# Side-chain edits at the interface of a nanobody and a DUF4376 protein

The target was a DUF4376 domain-containing protein from Vibrionales, and the sequence used may represent a single domain of it.

Target sequence: MISWPSLVKLDGDDELIYVASEQDFQAECSDMILGDDDHLIDSEGDSYSLKSHSNQLSLAKRADQYSVESVTKLIRNHEFQKAEVCLMKIHFLTIEEAIQSLAFERR

The binder was a nanobody (VHH) of 115 residues.

Starting sequence: QVQLVESGGGLVQAGGSLRLSCAASGFSISDDIIAWYRQAPGKEREWVAAINRNGSITKYADSVKGRFTISRDNAKNTVYLQMNSLKPEDTAVYYCYVYDEKDYWGQGTQVTVSA

Predicted starting complex, target first:
Amino acid sequence: MISWPSLVKLDGDDELIYVASEQDFQAECSDMILGDDDHLIDSEGDSYSLKSHSNQLSLAKRADQYSVESVTKLIRNHEFQKAEVCLMKIHFLTIEEAIQSLAFERR
Amino acid sequence: QVQLVESGGGLVQAGGSLRLSCAASGFSISDDIIAWYRQAPGKEREWVAAINRNGSITKYADSVKGRFTISRDNAKNTVYLQMNSLKPEDTAVYYCYVYDEKDYWGQGTQVTVSA
């Protein structure tokens, strides 16, 4: 159901977490303290709330849908947090492309 | 519709100060990074300063560090650029910039610094 890769967005934090698969999601996020507005965004723009149940994460689909433009805005906020200053050149054609841009360290 | 309107430019002697304003309408800047760029005649547009959504992070081009200060007032939907110790090299058209579903630029305000 979830289209990988995906992003995890923590409310109030501009730093995004890249997640390549369900396995990576559980490995990266299982120990996190999660708020009600934290969510996962998949490569199709679907968003999922995050619930912790006895040390295991579960995902419930939300009504909110992301566009490539709204994901691009998240990427720009993330890159600014990480020291990037040339934000006007950050554009993507698809949500998947935008998410993939986070797979590597800034160079 | 989204609009950015710069103001505060003018003619000033070297060593002087100016304060630029960028007033936004058609969206709330509270969710956006805002940046200032400038373009001197015959040169490419260059980045000057940027500020994150709540103002906690500001960044500056090396050429303006220590002289320019970017700030924001989200209640007034406005971003400012305080320019101190101005040099002739600062002569340019200054633009504010935001991404909100697409790239938006203001019309620009001319800053001229005479010797």
């Amino acid at each position: 159901m979830i289209s990988w890769p995906s992003l995890v967005k923590l409310d109030g934090d501009d730093e995004l977490i890249y997640v390549a698969s369900e396995q990576d999601f559980q490995a990266e996020c299982s120990d996190m303290i999660l708020g009600d507005d934290d969510h996962l965004i998949d490569s199709e723009g679907d968003s999922y709330s995050l619930k912790s149940h006895s040390n295991q994460l579960s995902l419930a689909k939300r009504a909110d849908q992301y566009s490539v433009e709204s994901v691009t805005k998240l990427i720009r906020n993330h890159e600014f947090q990480k020291a990037e200053v040339c934000l006007m050149k950050i554009h993507f054609l698809t949500i998947e492309e935008a998410i993939q841009s986070l797979a590597f360290e800034r160079r | 519709q989204v609009q950015l309107v710069e103001s505060g430019g003018g003619l000033v002697q070297a060593g002087g100060s100016l304060r630029l304003s960028c007033a936004a309408s058609g969206f709330s800047i509270s969710d956006d990074i805002i940046a200032w760029y400038r373009q001197a005649p015959g040169k490419e547009r260059e980045w000057v300063a940027a500020i994150n959504r709540n103002g906690s992070i500001t960044k500056y081009a090396d050429s303006v560090k220590g002289r320019f200060t970017i700030s924001r007032d989200n209640a007034k939907n406005t971003v400012y650029l305080q320019m101190n110790s101005l040099k002739p090299e600062d002569t340019a058209v200054y633009y504010c910039y935001v991404y909100d579903e697409k790239d938006y630029w203001g019309q620009g305000t001319q800053v001229t610094v005479s010797a």

Residues are numbered sequentially along each chain, not by an antibody scheme. The site on the target was largely helical, including E69, S70, K73, R76, N77, F80, Q81, L87 and M88, with loop residues such as D14, A83 and V85 alongside. It offered both charged side chains and hydrophobic surface.

All structures and changes in binding described here were predicted by a computational model, and none was measured. Each mutant was made from the best design so far, the incumbent, and compared with it.

## Y99V

The Y99V mutant scored below the starting design. In CDR3, the binder's Y99 had rested against the target's T72, K73 and R76, whereas the valine mutant could not be placed reliably on the target. A short, branched side chain probably could not cover the surface that the ring had covered. Y99 was retained.

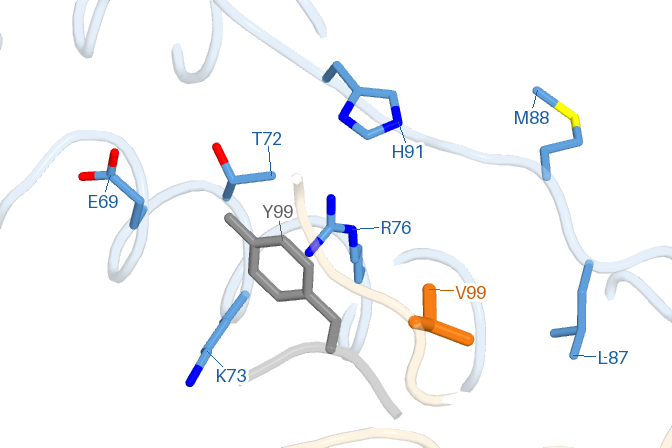
Y99V near target residues K73, R76 and L87, with the old side chain in gray, the new one in orange and the target's residues in blue. These views use one predicted model apiece and draw its polar contacts as dashes; the text follows the consensus of the predictions, so the two can differ.

## I51D + D103W

I51D + D103W came out behind in the prediction. The binder's I51, in CDR2, had only grazed the target's F80, while D103, in CDR3, had formed a salt bridge with R76 and a hydrogen bond to H91. The mutant had no dependable binding geometry. Either the new charge at a hydrophobic position or the bulky tryptophan could have been responsible, and both were dropped.

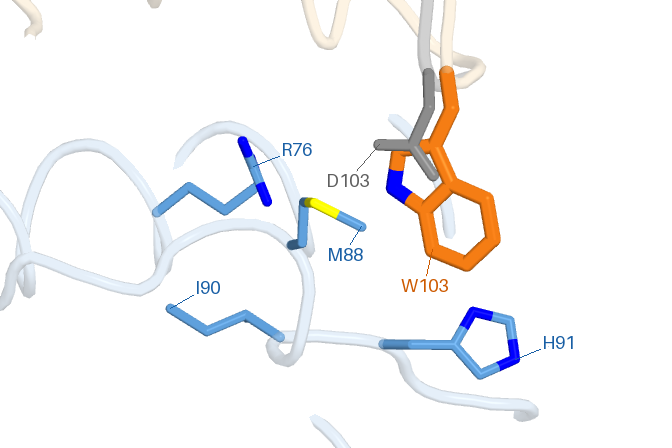
D103W with target residues R76, M88, I90 and H91.

## K59Y + D100A

K59Y + D100A was a far better predicted binder and became the incumbent. In CDR2, K59 had hydrogen-bonded to the backbone of the target's F80 and lain against F80 and V85. Tyrosine kept these interactions and added both a backbone hydrogen bond and packing with A83, plausibly because its ring and hydroxyl suited a nonpolar patch with exposed backbone. In CDR3, D100 had brushed K73, and alanine made similarly faint contact with K73 and R76.

Elsewhere, the binder's D31 gained a salt bridge and a backbone hydrogen bond with K73, and Y99 moved from T72 to L87. Y97 lost its hydrogen bond to R76, and I57 loosened from F80. The gain could not be assigned to either edit alone.

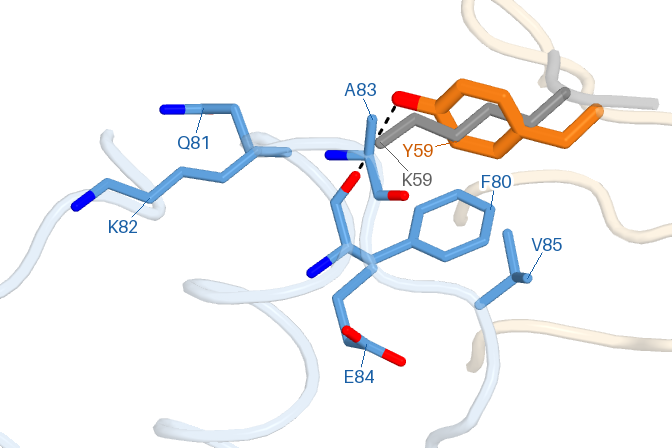
K59Y with target residues F80, A83 and V85.

## R53P

With R53P, the design scored below the incumbent. The binder's R53, in CDR2, had formed a salt bridge with the target's D14, but proline made no lasting contact. D31 also lost its salt bridge to K73, although I57 regained F80. The missing charge pairs, perhaps with a stiffened loop, offered a likely explanation, and arginine stayed.

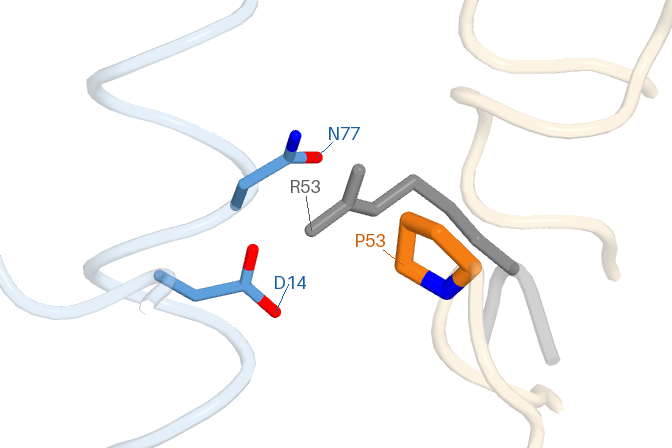
R53P with target residues D14 and N77.

## A50L + Y97F

A50L + Y97F was expected to be a much weaker binder and was discarded. The binder's A50, in CDR2, had sat against the target's F80, and Y97, in CDR3, against M88. The model found no convincing arrangement for the mutant. Leucine may have crowded F80, though this pair could not separate that effect from the loss of the tyrosine hydroxyl.

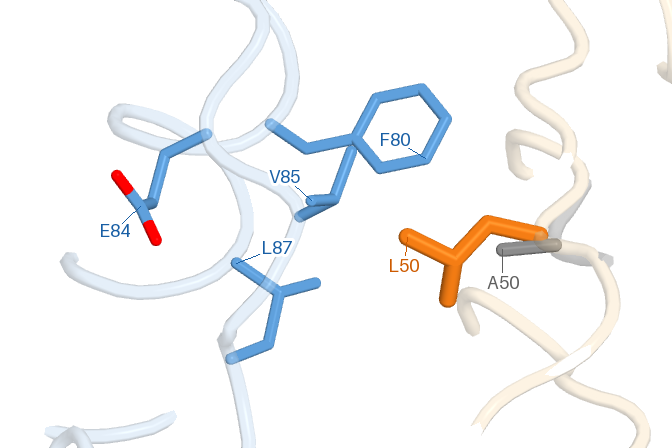
A50L with target residues F80, E84, V85 and L87.

## I57A

I57A fell far behind in the prediction, so isoleucine was kept. In the incumbent, this CDR2 residue had made only marginal contact with the target's F80, yet the alanine mutant could not be docked with confidence. So light a contact did not explain the size of the loss. Isoleucine may also have supported the shape of the loop.

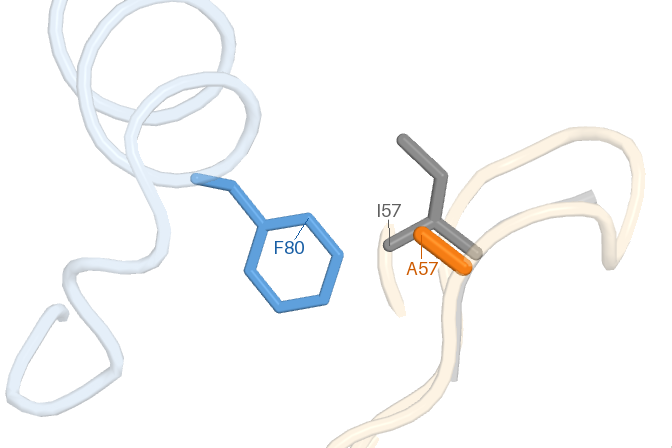
I57A beside target residue F80.

## D31Y + A50V

The D31Y + A50V mutant was a far poorer predicted binder, and neither edit was kept. In CDR1, D31 had held the target's K73 through a salt bridge and a backbone hydrogen bond, while A50 had adjoined F80. No reliable complex emerged. Tyrosine removed the complementary charge and valine added bulk beside F80, either of which might have disturbed the fit.

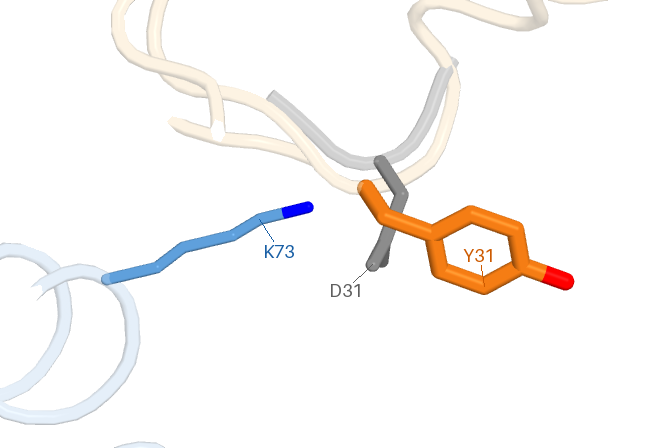
D31Y beside target residue K73.

## Y97V + A100R

Y97V + A100R scored far below the incumbent and was set aside. Valine lost the contact that the binder's Y97 had made with the target's M88. Arginine, replacing an alanine that only skimmed K73 and R76, put a positive charge close to K73. The binder's E101 also left S70, while D103 gained contact with M88. Lost packing and charge repulsion were both plausible causes.

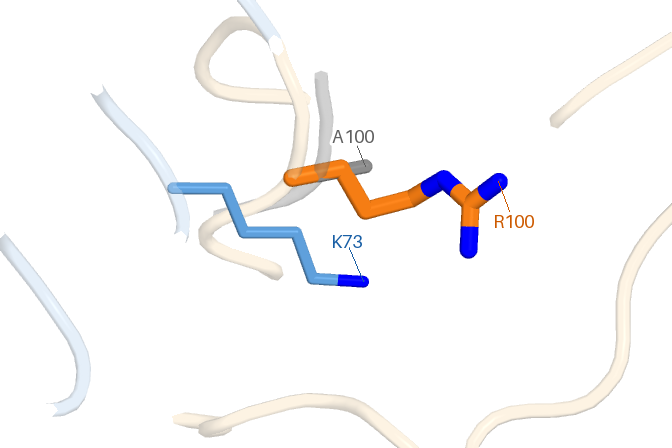
A100R beside target residue K73.

## Y99F

Y99F came out ahead in the prediction and became the incumbent. The binder's Y99 had by then been resting on the target's L87, whereas phenylalanine reached R76, L87 and M88. Removing the hydroxyl probably let the ring settle more fully into this largely nonpolar surface. Together with Y99V, the result suggested a preference for a large hydrophobic ring.

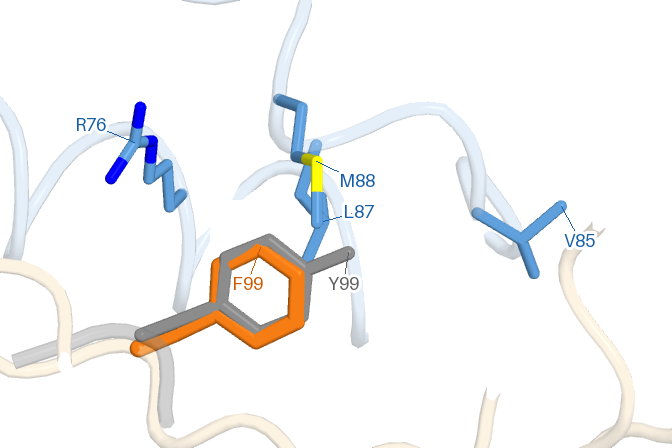
Y99F with target residues R76, V85, L87 and M88.

## Y97F + D103L

Y97F + D103L scored above the incumbent and replaced it. The binder's F97 met the target's M88 just as tyrosine had, while L103 gave up the aspartate's salt bridge to R76 and only brushed that residue. The contacts did not explain the gain, although shedding polar groups near M88 may have lowered the cost of excluding water. The result also pointed to A50L as the likelier cause of the loss in A50L + Y97F, albeit in a different background.

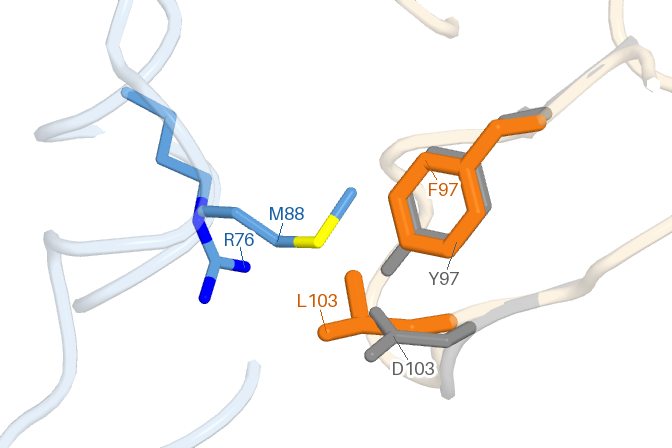
Y97F + D103L with target residues R76 and M88.

## D31Y + E101M

For D31Y + E101M, predicted binding was much weaker, and the incumbent stood. The binder's D31 had paired with the target's K73, and E101, in CDR3, had lain along E69 and S70. The mutant's placement was too uncertain to assign contacts. Both edits removed negative charge near K73, which may have mattered, but D31Y was again confounded with another edit.

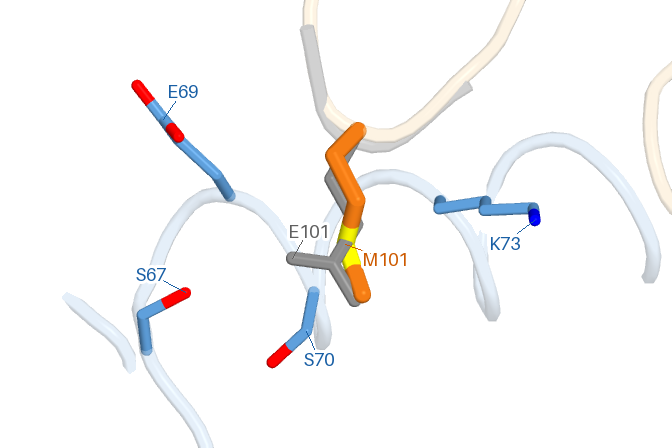
E101M with target residues S67, E69, S70 and K73.

## R53K

R53K scored about level with the incumbent, which therefore kept its arginine. Lysine preserved the salt bridge from the binder's position 53 to the target's D14. Set beside R53P, this suggested that a long, positively charged side chain mattered more than the particular group carrying the charge.

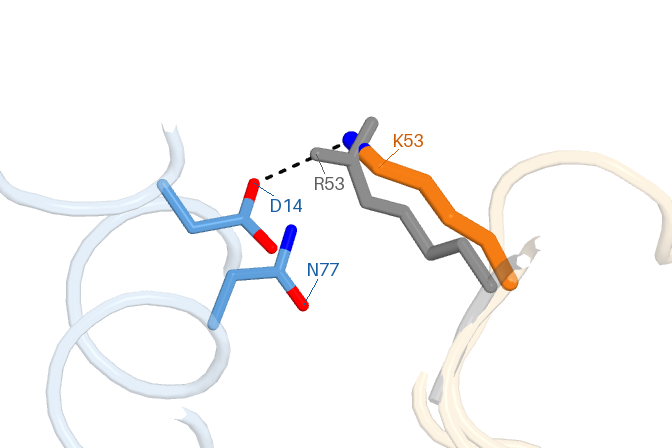
R53K with target residues D14 and N77.

## E101R

E101R was a far poorer predicted binder and was not adopted. The binder's glutamate had contacted the target's E69 and S70, but arginine kept only S70 and formed no salt bridge with E69. Reversing the charge near K73 may have been unfavorable, although no direct repulsion appeared among the contacts.

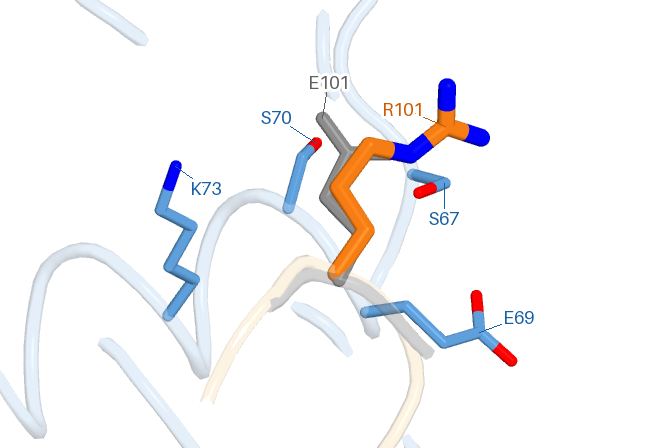
E101R with target residues S67, E69, S70 and K73.

## I57V + Y59S

I57V + Y59S came out behind the incumbent in the prediction and was dropped. At binder position 57, valine touched the target's F80 as isoleucine had. Serine also reached F80, but lost the tyrosine's backbone hydrogen bonds to F80 and A83 and its packing with A83 and V85. The binder's R53 also came near the like-charged K9 of the target. The contacts implicated Y59S, though it was not tested alone.

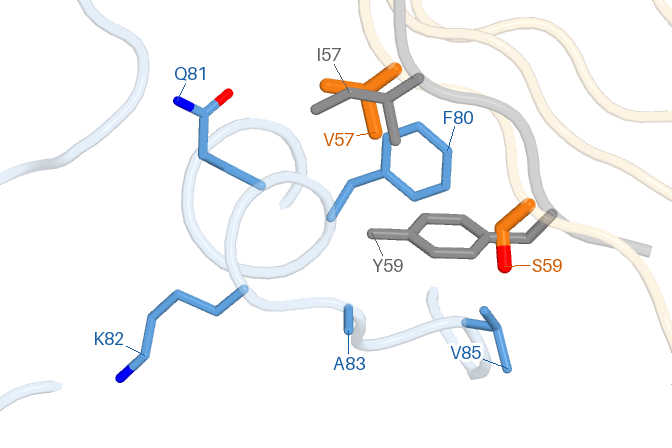
I57V + Y59S with target residues F80, Q81, A83 and V85.

## R53N + F99M

The R53N + F99M mutant scored far below the incumbent and was not carried forward. The binder's R53 had paired with the target's D14, and F99 now lay against L87 and M88. The model could not settle on a bound arrangement for the mutant. Asparagine lacked the charge and methionine the flat ring, so either loss, or both, could have accounted for the result.

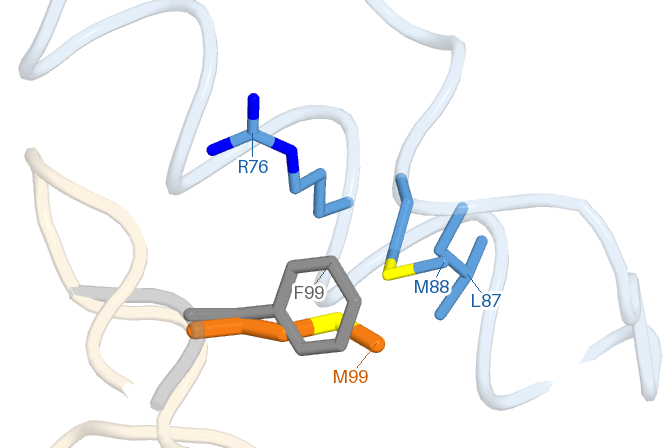
F99M with target residues R76, L87 and M88.

## D31E + L103F

D31E + L103F was expected to be a weaker binder, leaving the incumbent unchanged. The binder's E31 kept the backbone hydrogen bond to the target's K73 but lost the salt bridge, perhaps because the longer chain misplaced its charge. F103 lay against R76 and M88, where leucine had only grazed R76. Elsewhere, I57 gained contact with Q81, and R53 approached the positive K9. The added packing evidently did not offset the other changes.

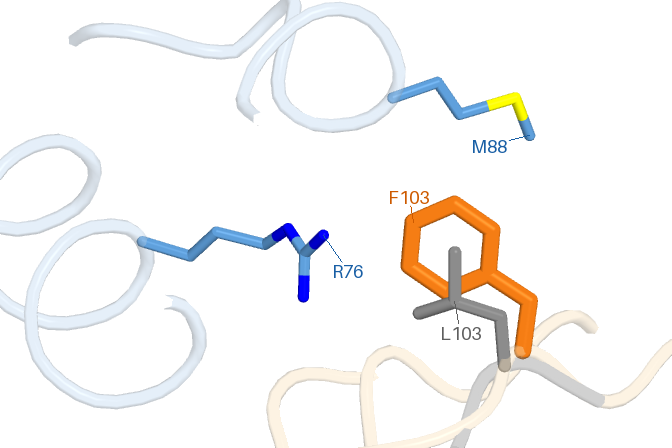
L103F with target residues R76 and M88.

## L103H

L103H came out far behind in the prediction, and leucine was retained. Histidine at this binder position both hydrogen-bonded to the target's R76 and lay against it, in place of leucine's slight touch. These extra contacts did not explain the loss. A polar ring may have been costly to bury here, and closer contact with R76 was no guide to the outcome.

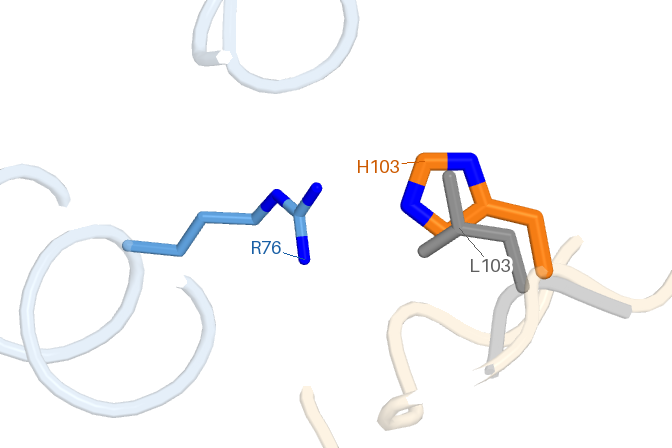
L103H beside target residue R76.

## What the target wants from a binder

The best design carried K59Y + Y97F + Y99F + D100A + D103L. It was a far better predicted binder than the starting nanobody, and its interface was modelled with confidence.

Final sequence: QVQLVESGGGLVQAGGSLRLSCAASGFSISDDIIAWYRQAPGKEREWVAAINRNGSITYYADSVKGRFTISRDNAKNTVYLQMNSLKPEDTAVYYCFVFAEKLYWGQGTQVTVSA

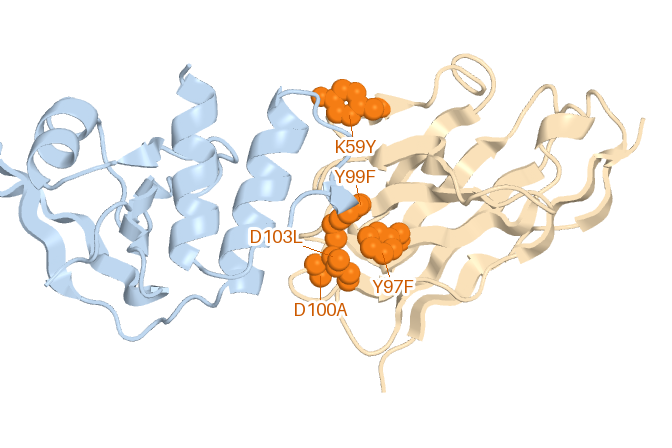
The final complex, with the target in pale blue, the binder in pale orange and the side chains that differ from the start as orange spheres.

The predictions favored broad coverage of the target's hydrophobic F80, V85, L87 and M88. The binder's Y59 combined packing with hydrogen bonds to the backbone of F80 and A83, while A50 and I57 flanked F80. In CDR3, phenylalanine was preferred at 99, against L87 and M88, and an aromatic ring at 97 maintained contact with M88. The binder's I33, N52 and framework residues Y37, W47 and W105 also lined this surface but were never edited.

Around that core, the predictions favored aspartate at binder position 31, which joined D32 in pairing with the target's K73, arginine or lysine at 53 opposite D14, and glutamate at 101 beside E69 and S70. Alanine at 100 and leucine at 103 belonged to the best design despite making little contact, although both arrived with other edits.

The predictions disfavored valine at 99, alanine at 57, proline at 53, arginine at 101 and histidine at 103. On the weaker evidence of paired edits, they also argued against enlarging A50, replacing D31, shrinking the rings at 59 and 97, placing a positive charge at 100, and putting a large aromatic side chain at 103.